# Fitting a helical minibinder to a Pif1-like 2B domain

How can a pair of helices grip a surface made largely of strands? Their backbone hydrogen-bonding groups are mostly occupied within the helices, so side chains must do the work of matching a mixture of aliphatic, aromatic and charged groups. The target posing this problem is a eukaryotic DNA helicase Pif1-like 2B domain-containing protein, and the binder is a 69-residue minibinder.

Target sequence: MPRRSRMYWSADRARDGSARDQSTLTDHPPEYLHSINIPSLPPSELALKVGAPIMLIWNLRQEGGLCNGTRLIITGLYDWNITARIIAGDYKAAEYTIPRVPLETTEGQLSFTLRRVQFPIRLCFAMTINKS

Starting binder: NGNDEKVEYLKRLIRKMKAMLGFLARVLRELLDSEDDDEETRMAIKKTREAMRQNGKKLREVQEELRRQ

Here is the predicted structure of the unmutated complex.
Amino acid sequence: MPRRSRMYWSADRARDGSARDQSTLTDHPPEYLHSINIPSLPPSELALKVGAPIMLIWNLRQEGGLCNGTRLIITGLYDWNITARIIAGDYKAAEYTIPRVPLETTEGQLSFTLRRVQFPIRLCFAMTINKS
Amino acid sequence: NGNDEKVEYLKRLIRKMKAMLGFLARVLRELLDSEDDDEETRMAIKKTREAMRQNGKKLREVQEELRRQ
């Protein structure tokens, strides 16, 4: 039985920090924008599989409250959303629907604002914890 | 106190689900306040609303389970 898997590419745009549309925007090649990897943003390329463990990145506080994000297991892969089940103890967890959303860099991370439309998740490392 | 452990688990789960809905609500507000009127923004609004509706239904199911304890 083939695995259910999908590749999801982000839609990236550069926005100047002035918020003035009359300003000449600096063109950035799409390949360059896609190569940007910042911990507070999801990767441009997400290779997702049903059953993969993921973490929501919307509630991460990088300065000190790291990694209390909700962990989930992917249950479904669709064009504009994914479904995932919250991992929570011994009880059945609710299945959640997670859409692609626009995410932007904050001031000081880049010389421009990167707007990335992607699922607000990252794969929890394939930490192959095979030992009990 | 196995029932107490289940109650605490359900409370923690509800907190997580409410936080996820809160994030989506903030995303939706930012999208609606945006002056962008392109197809991508309209799709994001539609899908975020759909996700909030579906996730809200699931939250109510968990809250009902808690009430049964």
């Amino acid at each position: 039985m083939p695995r259910r898997s999908r590749m999801y590419w982000s839609a990236d745009r550069a926005r100047d920090g002035s918020a003035r549309d009359q300003s000449t925007l600096t063109d950035h090649p799409p390949e360059y924008l896609h190569s940007i990897n910042i911990p507070s943003l999801p990767p441009s390329e997400l290779a997702l599989k049903v059953g993969a463990p993921i973490m929501l990145i919307w509630n991460l506080r990088q300065e000190g409250g790291l990694c209390n994000g909700t962990r989930l297991i992917i249950t479904g892969l669709y064009d504009w959303n994914i479904t995932a089940r919250i991992i929570a103890g011994d009880y059945k967890a609710a299945e959640y629907t997670i859409p692609r959303v626009p995410l932007e860099t904050t001031e000081g991370q880049l010389s421009f604002t990167l707007r990335r439309v992607q699922f607000p998740i990252r794969l929890c490392f394939a930490m192959t914890i095979n030992k009990s | 106190n196995g029932n107490d452990e289940k109650v605490e688990y359900l409370k923690r789960l509800i907190r997580k689900m409410k936080a996820m809905l809160g994030f989506l609500a903030r995303v939706l507000r930012e999208l609606l306040d945006s002056e962008d009127d392109d197809e991508e923004t309209r799709m994001a609004i539609k899908k975020t609303r759909e996700a909030m509706r579906q996730n809200g239904k699931k939250l109510r199911e968990v809250q009902e389970e808690l009430r049964r304890q």

All structures and outcomes here come from computation, so they are plausible predictions that no measurement has confirmed. Each step makes one change to the template, meaning the best design so far. Changed residues always belong to the binder.

## 1. Met17Val

Met17, in helix 1, rests against the target's Ala94 and Tyr96, and its backbone hydrogen-bonds to that tyrosine. Would Met17Val make the binder better?

Result: Probably not; predicted binding is far worse. The variant has no reliable placement on the target. Valine is shorter than methionine and less comfortable in a helix, and either property could be responsible.

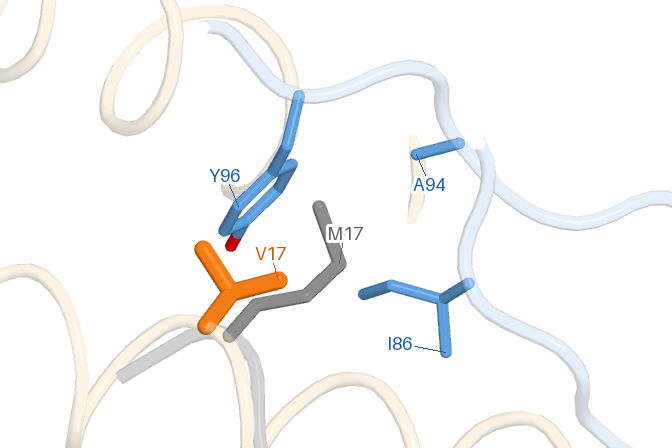
Met17Val overlaid on the template's pose, with the old side chain gray, the new one orange, and target residues Ile86, Ala94 and Tyr96 blue. Each close-up shows one of several predicted models, with close polar atoms joined by dashes; the text counts only contacts that most of the models share.

## 2. Met20Ile

One turn along helix 1, Met20 touches the target's Leu56 and Tyr96. Is the expected effect of Met20Ile on affinity enhancing, neutral or detrimental?

Result: Detrimental, by prediction, so methionine stays. Isoleucine meets the same residues, and the contacts alone do not explain the loss. Its branched shape may fit less well than a flexible, unbranched chain.

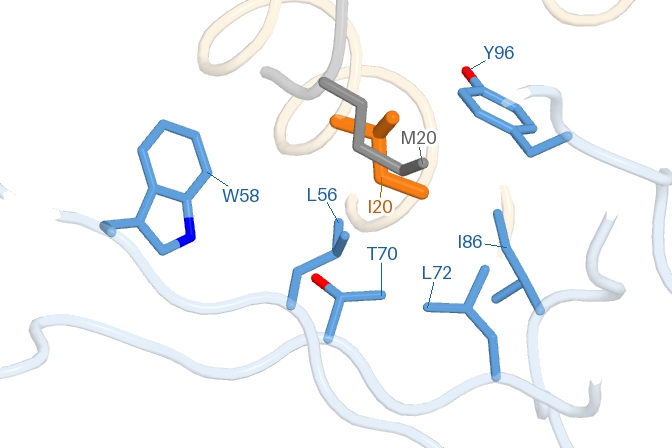
Met20Ile among target residues Leu56, Trp58, Ile86 and Tyr96.

## 3. Ala51Ser

Ala51, in helix 2, lies against the target's Thr97 and Pro99. Is the binder predicted to bind better with Ala51Ser?

Result: No, far worse, and the model finds no dependable bound arrangement. Serine adds only a hydroxyl, but burying that polar group without a hydrogen-bond partner could be costly where the helix approaches a strand so closely.

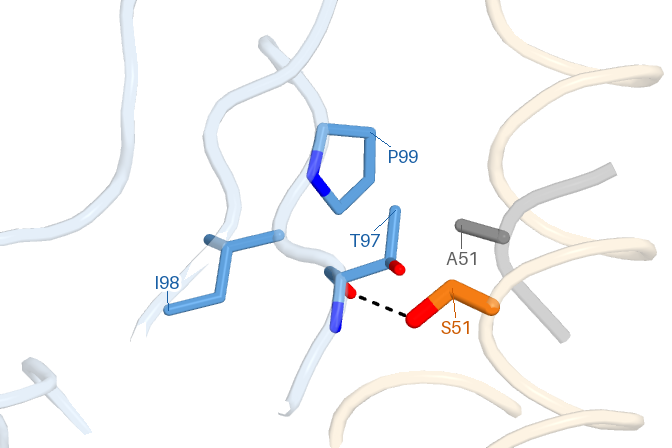
Ala51Ser beside target residues Thr97, Ile98 and Pro99.

## 4. Met43Val

Met43, in helix 2, leans on Trp80 in a target loop. Is the Met43Val variant expected to be a poorer binder than the template?

Result: Yes, a much poorer one in the model, with its position on the target left uncertain. Valine is still hydrophobic, but it may be too short to reach the tryptophan ring. The starting design remains the template.

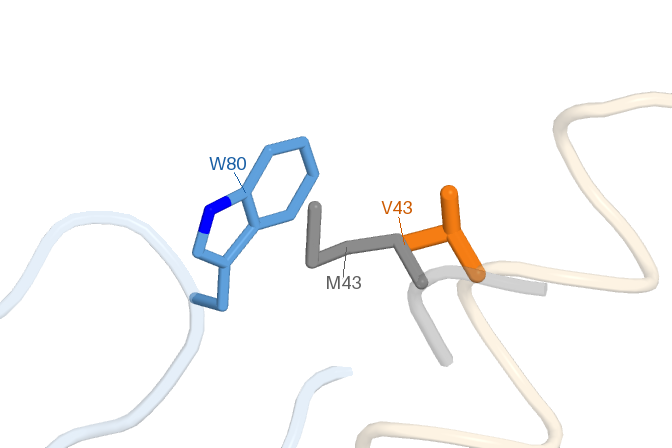
Met43Val beside the target's Trp80.

## 5. Ala44Leu

Ala44, in helix 2, makes no consistent contact with the target. True or false: Ala44Leu changes predicted binding very little.

Result: False; predicted binding improves greatly, and Leu44 joins the template. The leucine reaches the target's Arg100 and Val117. It probably fills space that alanine leaves empty, with the valine and the hydrocarbon stretch of the arginine offering suitable nonpolar surfaces.

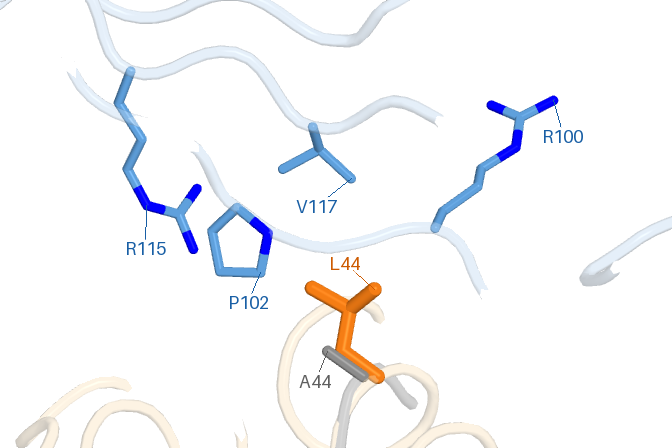
Ala44Leu with target residues Arg100, Pro102, Arg115 and Val117.

## 6. Val27Phe

Val27, in helix 1, meets Val101 on a target strand. Is the Val27Phe variant likely to bind worse?

Result: Yes, far worse by prediction, and valine is kept. No trustworthy complex emerges to show new contacts. A reasonable inference is that the rigid ring needs more room than this valine-to-valine contact provides.

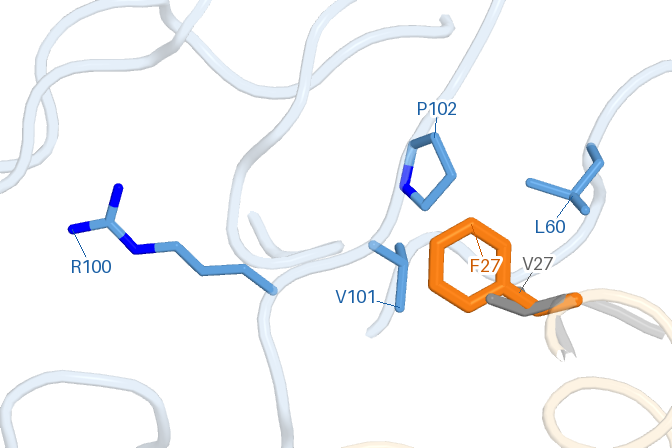
Val27Phe overlaid on the template's pose, near target residues Leu60, Val101 and Pro102.

## 7. Asp38Tyr

Asp38, in the loop between the binder's helices, forms a salt bridge with the target's Arg13. Would Asp38Tyr make the binder better?

Result: Probably not; predicted binding looks unchanged, and the template stands. Tyrosine gives up the salt bridge and finds no lasting contact in return. The bridge may therefore contribute little, as is common for charge pairs exposed to water.

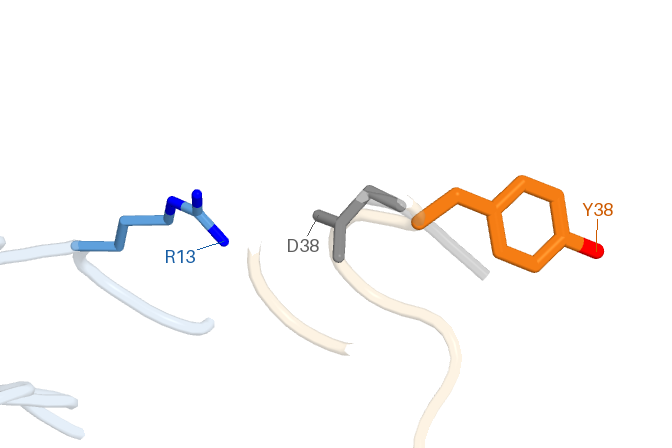
Asp38Tyr with the target's Arg13.

## 8. Asn55Tyr

Asn55, in helix 2, hydrogen-bonds to the backbone of the target's Thr97. How would you classify the modelled effect of Asn55Tyr on affinity: enhancing, neutral or detrimental?

Result: Strongly detrimental in the model. Tyr55 still bonds to that backbone and also presses against the target's Tyr96 and Thr97. Elsewhere, binder Leu13 gains contact with target Tyr96, while binder Glu40 loses its salt bridge to target Arg13. These exchanges do not clearly explain so large a decline, though the ring may be awkward to accommodate where a compact amide fits.

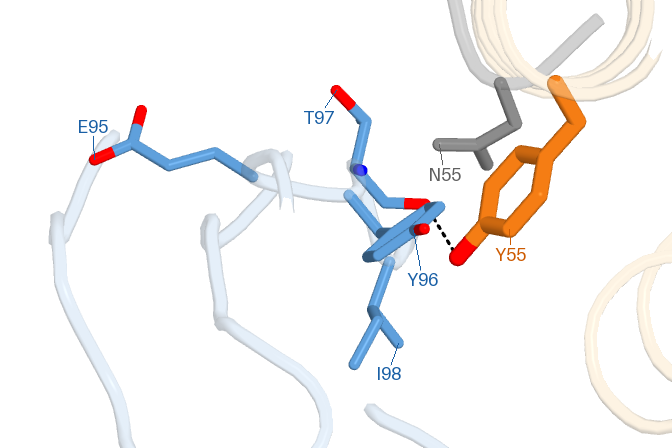
Asn55Tyr alongside target residues Glu95, Tyr96, Thr97 and Ile98.

## 9. Glu40Trp

In the current template, Glu40 of helix 2 forms salt bridges with the target's Arg13 and Arg115. Does predicted binding improve with Glu40Trp?

Result: No, it is computed to be far worse, and the binder cannot be placed with confidence. Tryptophan removes a negative charge beside the arginines and adds considerable bulk. Either could do the damage, and this change cannot separate them.

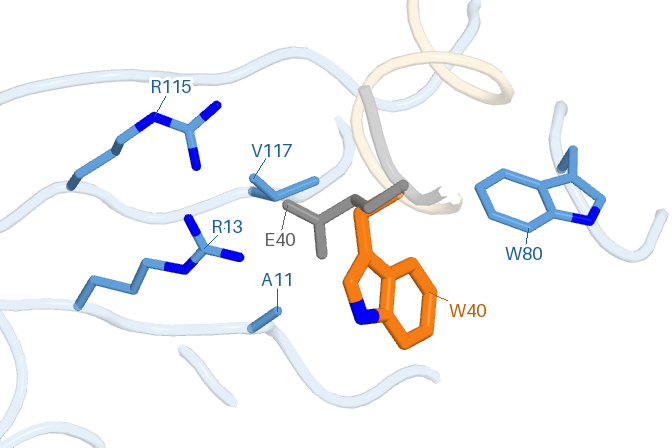
Glu40Trp overlaid on the template's pose, with target residues Arg13, Trp80, Arg115 and Val117.

## 10. Val27Ile

Val27Ile adds one carbon to the helix 1 side chain that touches the target's Val101. Is this variant predicted to be a poorer binder than the template?

Result: No, a roughly equivalent one in the model. Isoleucine keeps the Val101 contact and gains no other. The site seems to accept a modest aliphatic extension, unlike the phenylalanine ring, without rewarding it. The template retains valine.

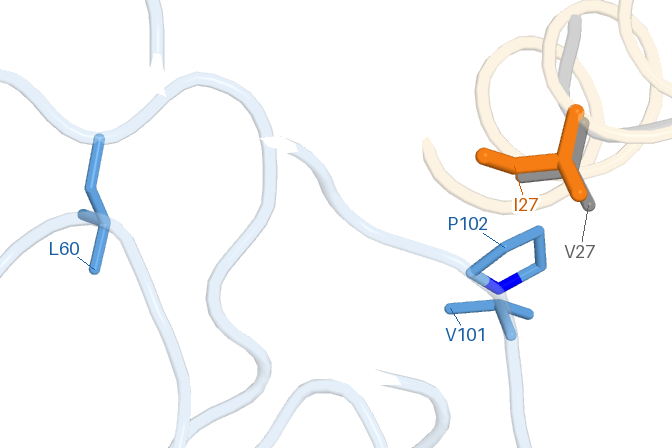
Val27Ile near target residues Leu60, Val101 and Pro102.

## 11. Met43Gln

Met43Gln puts a polar side chain of similar length where helix 2 meets the target's Trp80. True or false: predicted binding changes very little.

Result: True, and the change is not carried forward. Glutamine still lies against Trp80, suggesting that reach matters more here than a wholly nonpolar side chain. Binder Glu40 loses its bridge to target Arg13 at no evident net cost, so that particular pairing appears dispensable.

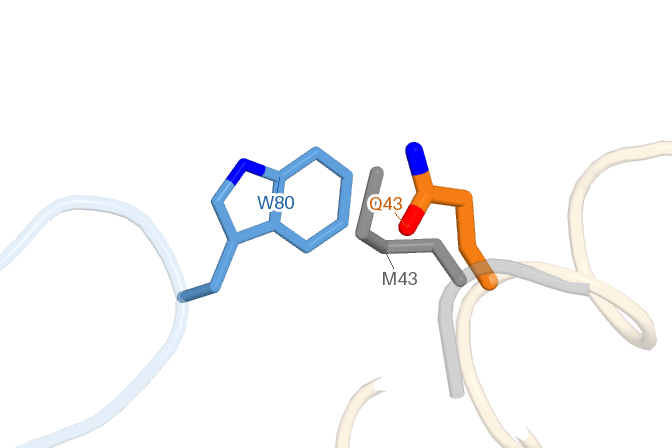
Met43Gln next to the target's Trp80.

## 12. Asp38Trp

Asp38Trp places a large aromatic group at the loop position that pairs with the target's Arg13. Is this variant expected to bind worse?

Result: No, about equally by prediction, so aspartate stays. Tryptophan rests against Arg13 in place of the salt bridge, while binder Ala19 loses touch with target Trp58. Together with the tyrosine variant, this suggests a permissive loop position.

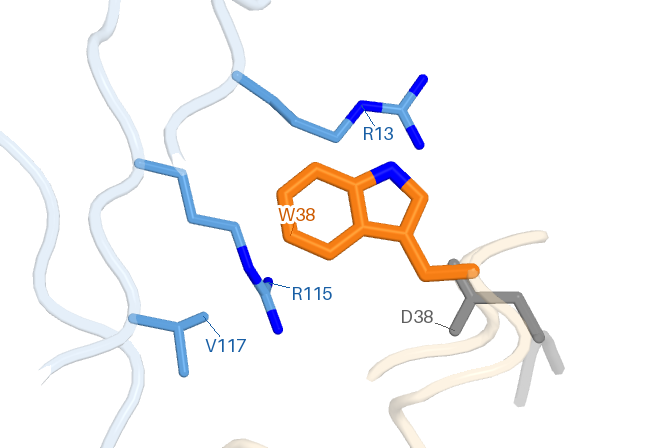
Asp38Trp with the template overlaid on the variant's pose, near target residues Arg13, Arg115 and Val117.

## 13. Met20Ser

In the current template, Met20 of helix 1 sits against the target's Leu56. Would Met20Ser improve the binder?

Result: Probably not; modelled binding is far worse. Serine touches target Tyr96 instead, and the binder shifts. Its Tyr9, Leu13 and Ala19 part from the target's Ala88, Ile86 and Trp58, respectively. Leu13 now meets target Ala94, and binder Asp36 forms a salt bridge with target Arg115. These gains apparently cannot replace a long side chain filling a hydrophobic patch.

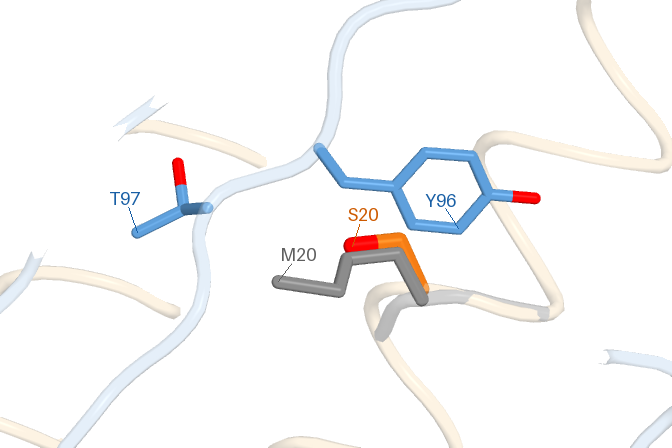
Met20Ser with the template overlaid on the variant's pose, beside target residues Tyr96 and Thr97.

## 14. Lys16Tyr

Lys16, in helix 1, lies along the target's Thr70 and Ile86. Is the computed effect of Lys16Tyr on affinity enhancing, neutral or detrimental?

Result: Detrimental, by a wide predicted margin. Tyrosine contacts the target's Leu56, Trp58, Ile86 and Tyr96, but the binder moves. Its Met20 leaves target Leu56, its Ala51 leaves target Thr97, and its Glu40 no longer pairs with target Arg13. The ring may compete for the space Met20 uses, gaining local contacts at the expense of the overall fit.

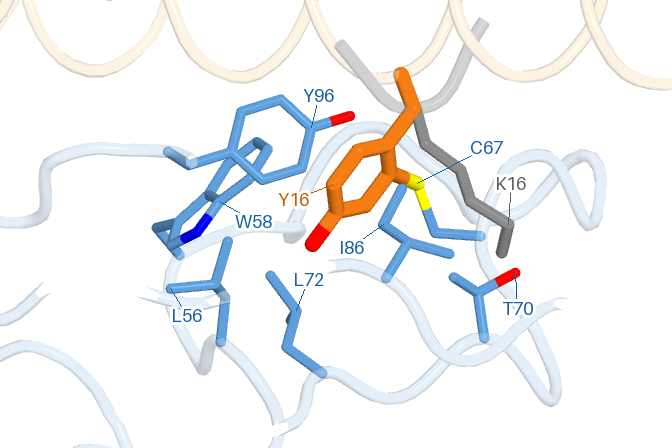
Lys16Tyr among target residues Leu56, Trp58, Thr70, Ile86 and Tyr96.

## 15. Met43Ile

Met43Ile puts a branched hydrophobic residue in place of the helix 2 methionine that touches the target's Trp80. Is the binder predicted to bind better with it?

Result: No, about the same in the model, and methionine remains. Isoleucine preserves the Trp80 contact. Since it branches next to the backbone just as valine does, valine's poor showing more plausibly reflects length than branching.

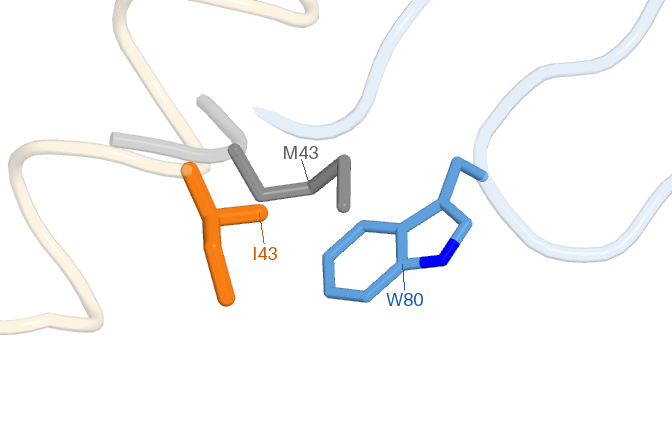
Met43Ile with the target's Trp80.

## 16. Lys47Ala

Lys47, in helix 2, also rests on the target's Trp80. Is the Lys47Ala variant expected to be a poorer binder than the template?

Result: No, it is predicted to be a better binder, and Ala47 joins the template. Alanine still touches Trp80. Binder Glu5 gains a hydrogen bond to target Tyr91, while binder Phe23 loses contact with target Pro120 and binder Gln54 loses its hydrogen bond to target Thr97. These trades do not settle the cause. A small, helix-favoring residue may sit more easily against the ring than a long, charged one.

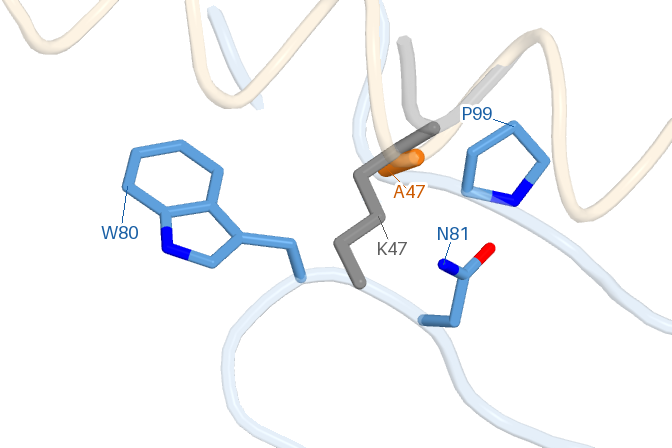
Lys47Ala near target residues Trp80, Asn81 and Pro99.

## What this target asks of a binder

The best design overall carries Ala44Leu and Lys47Ala. Its interface is modelled with confidence, and it is predicted to bind far better than the start.

Final binder: NGNDEKVEYLKRLIRKMKAMLGFLARVLRELLDSEDDDEETRMLIKATREAMRQNGKKLREVQEELRRQ

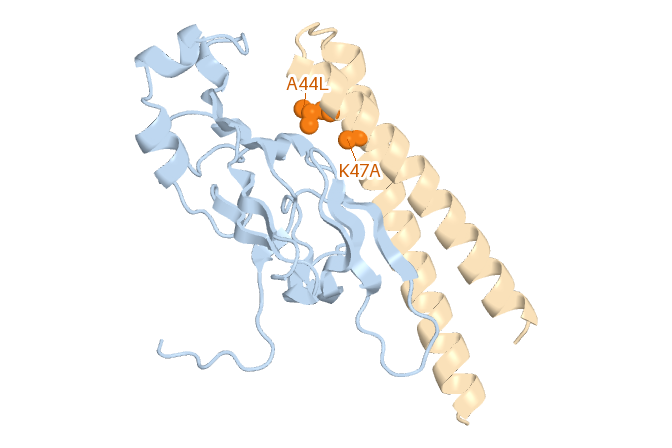
The final complex, with the target pale blue, the binder pale orange, and the Leu44 and Ala47 side chains as orange spheres.

On helix 1, the predictions favor hydrophobic side chains of closely matched shape. Flexible methionines suit position 17, against target Ala94 and Tyr96, and position 20, against target Leu56, Trp58 and Tyr96. Valine or isoleucine suits position 27, facing target Val101. The binder's Tyr9, Leu13, Phe23 and Leu24 extend this surface, although no step tests them.

On helix 2, they favor leucine at 44 to reach target Trp80, Arg100 and Val117, and alanine at both 47, beside Trp80, and 51, over target Thr97 and Pro99. Position 43 appears to need enough length to reach Trp80, which methionine, glutamine and isoleucine all supply. The preferred polar residues are Glu40, facing the target's arginines, and Asn55, bonding to the Thr97 backbone. Loop position 38 seems to matter little.

The predictions argue against aromatic bulk at binder positions 16, 27, 40 and 55, valine at 17 or 43, isoleucine or serine at 20, and serine at 51. They favor added size where a side chain falls short of an available nonpolar surface, provided the rest of the interface can stay in place.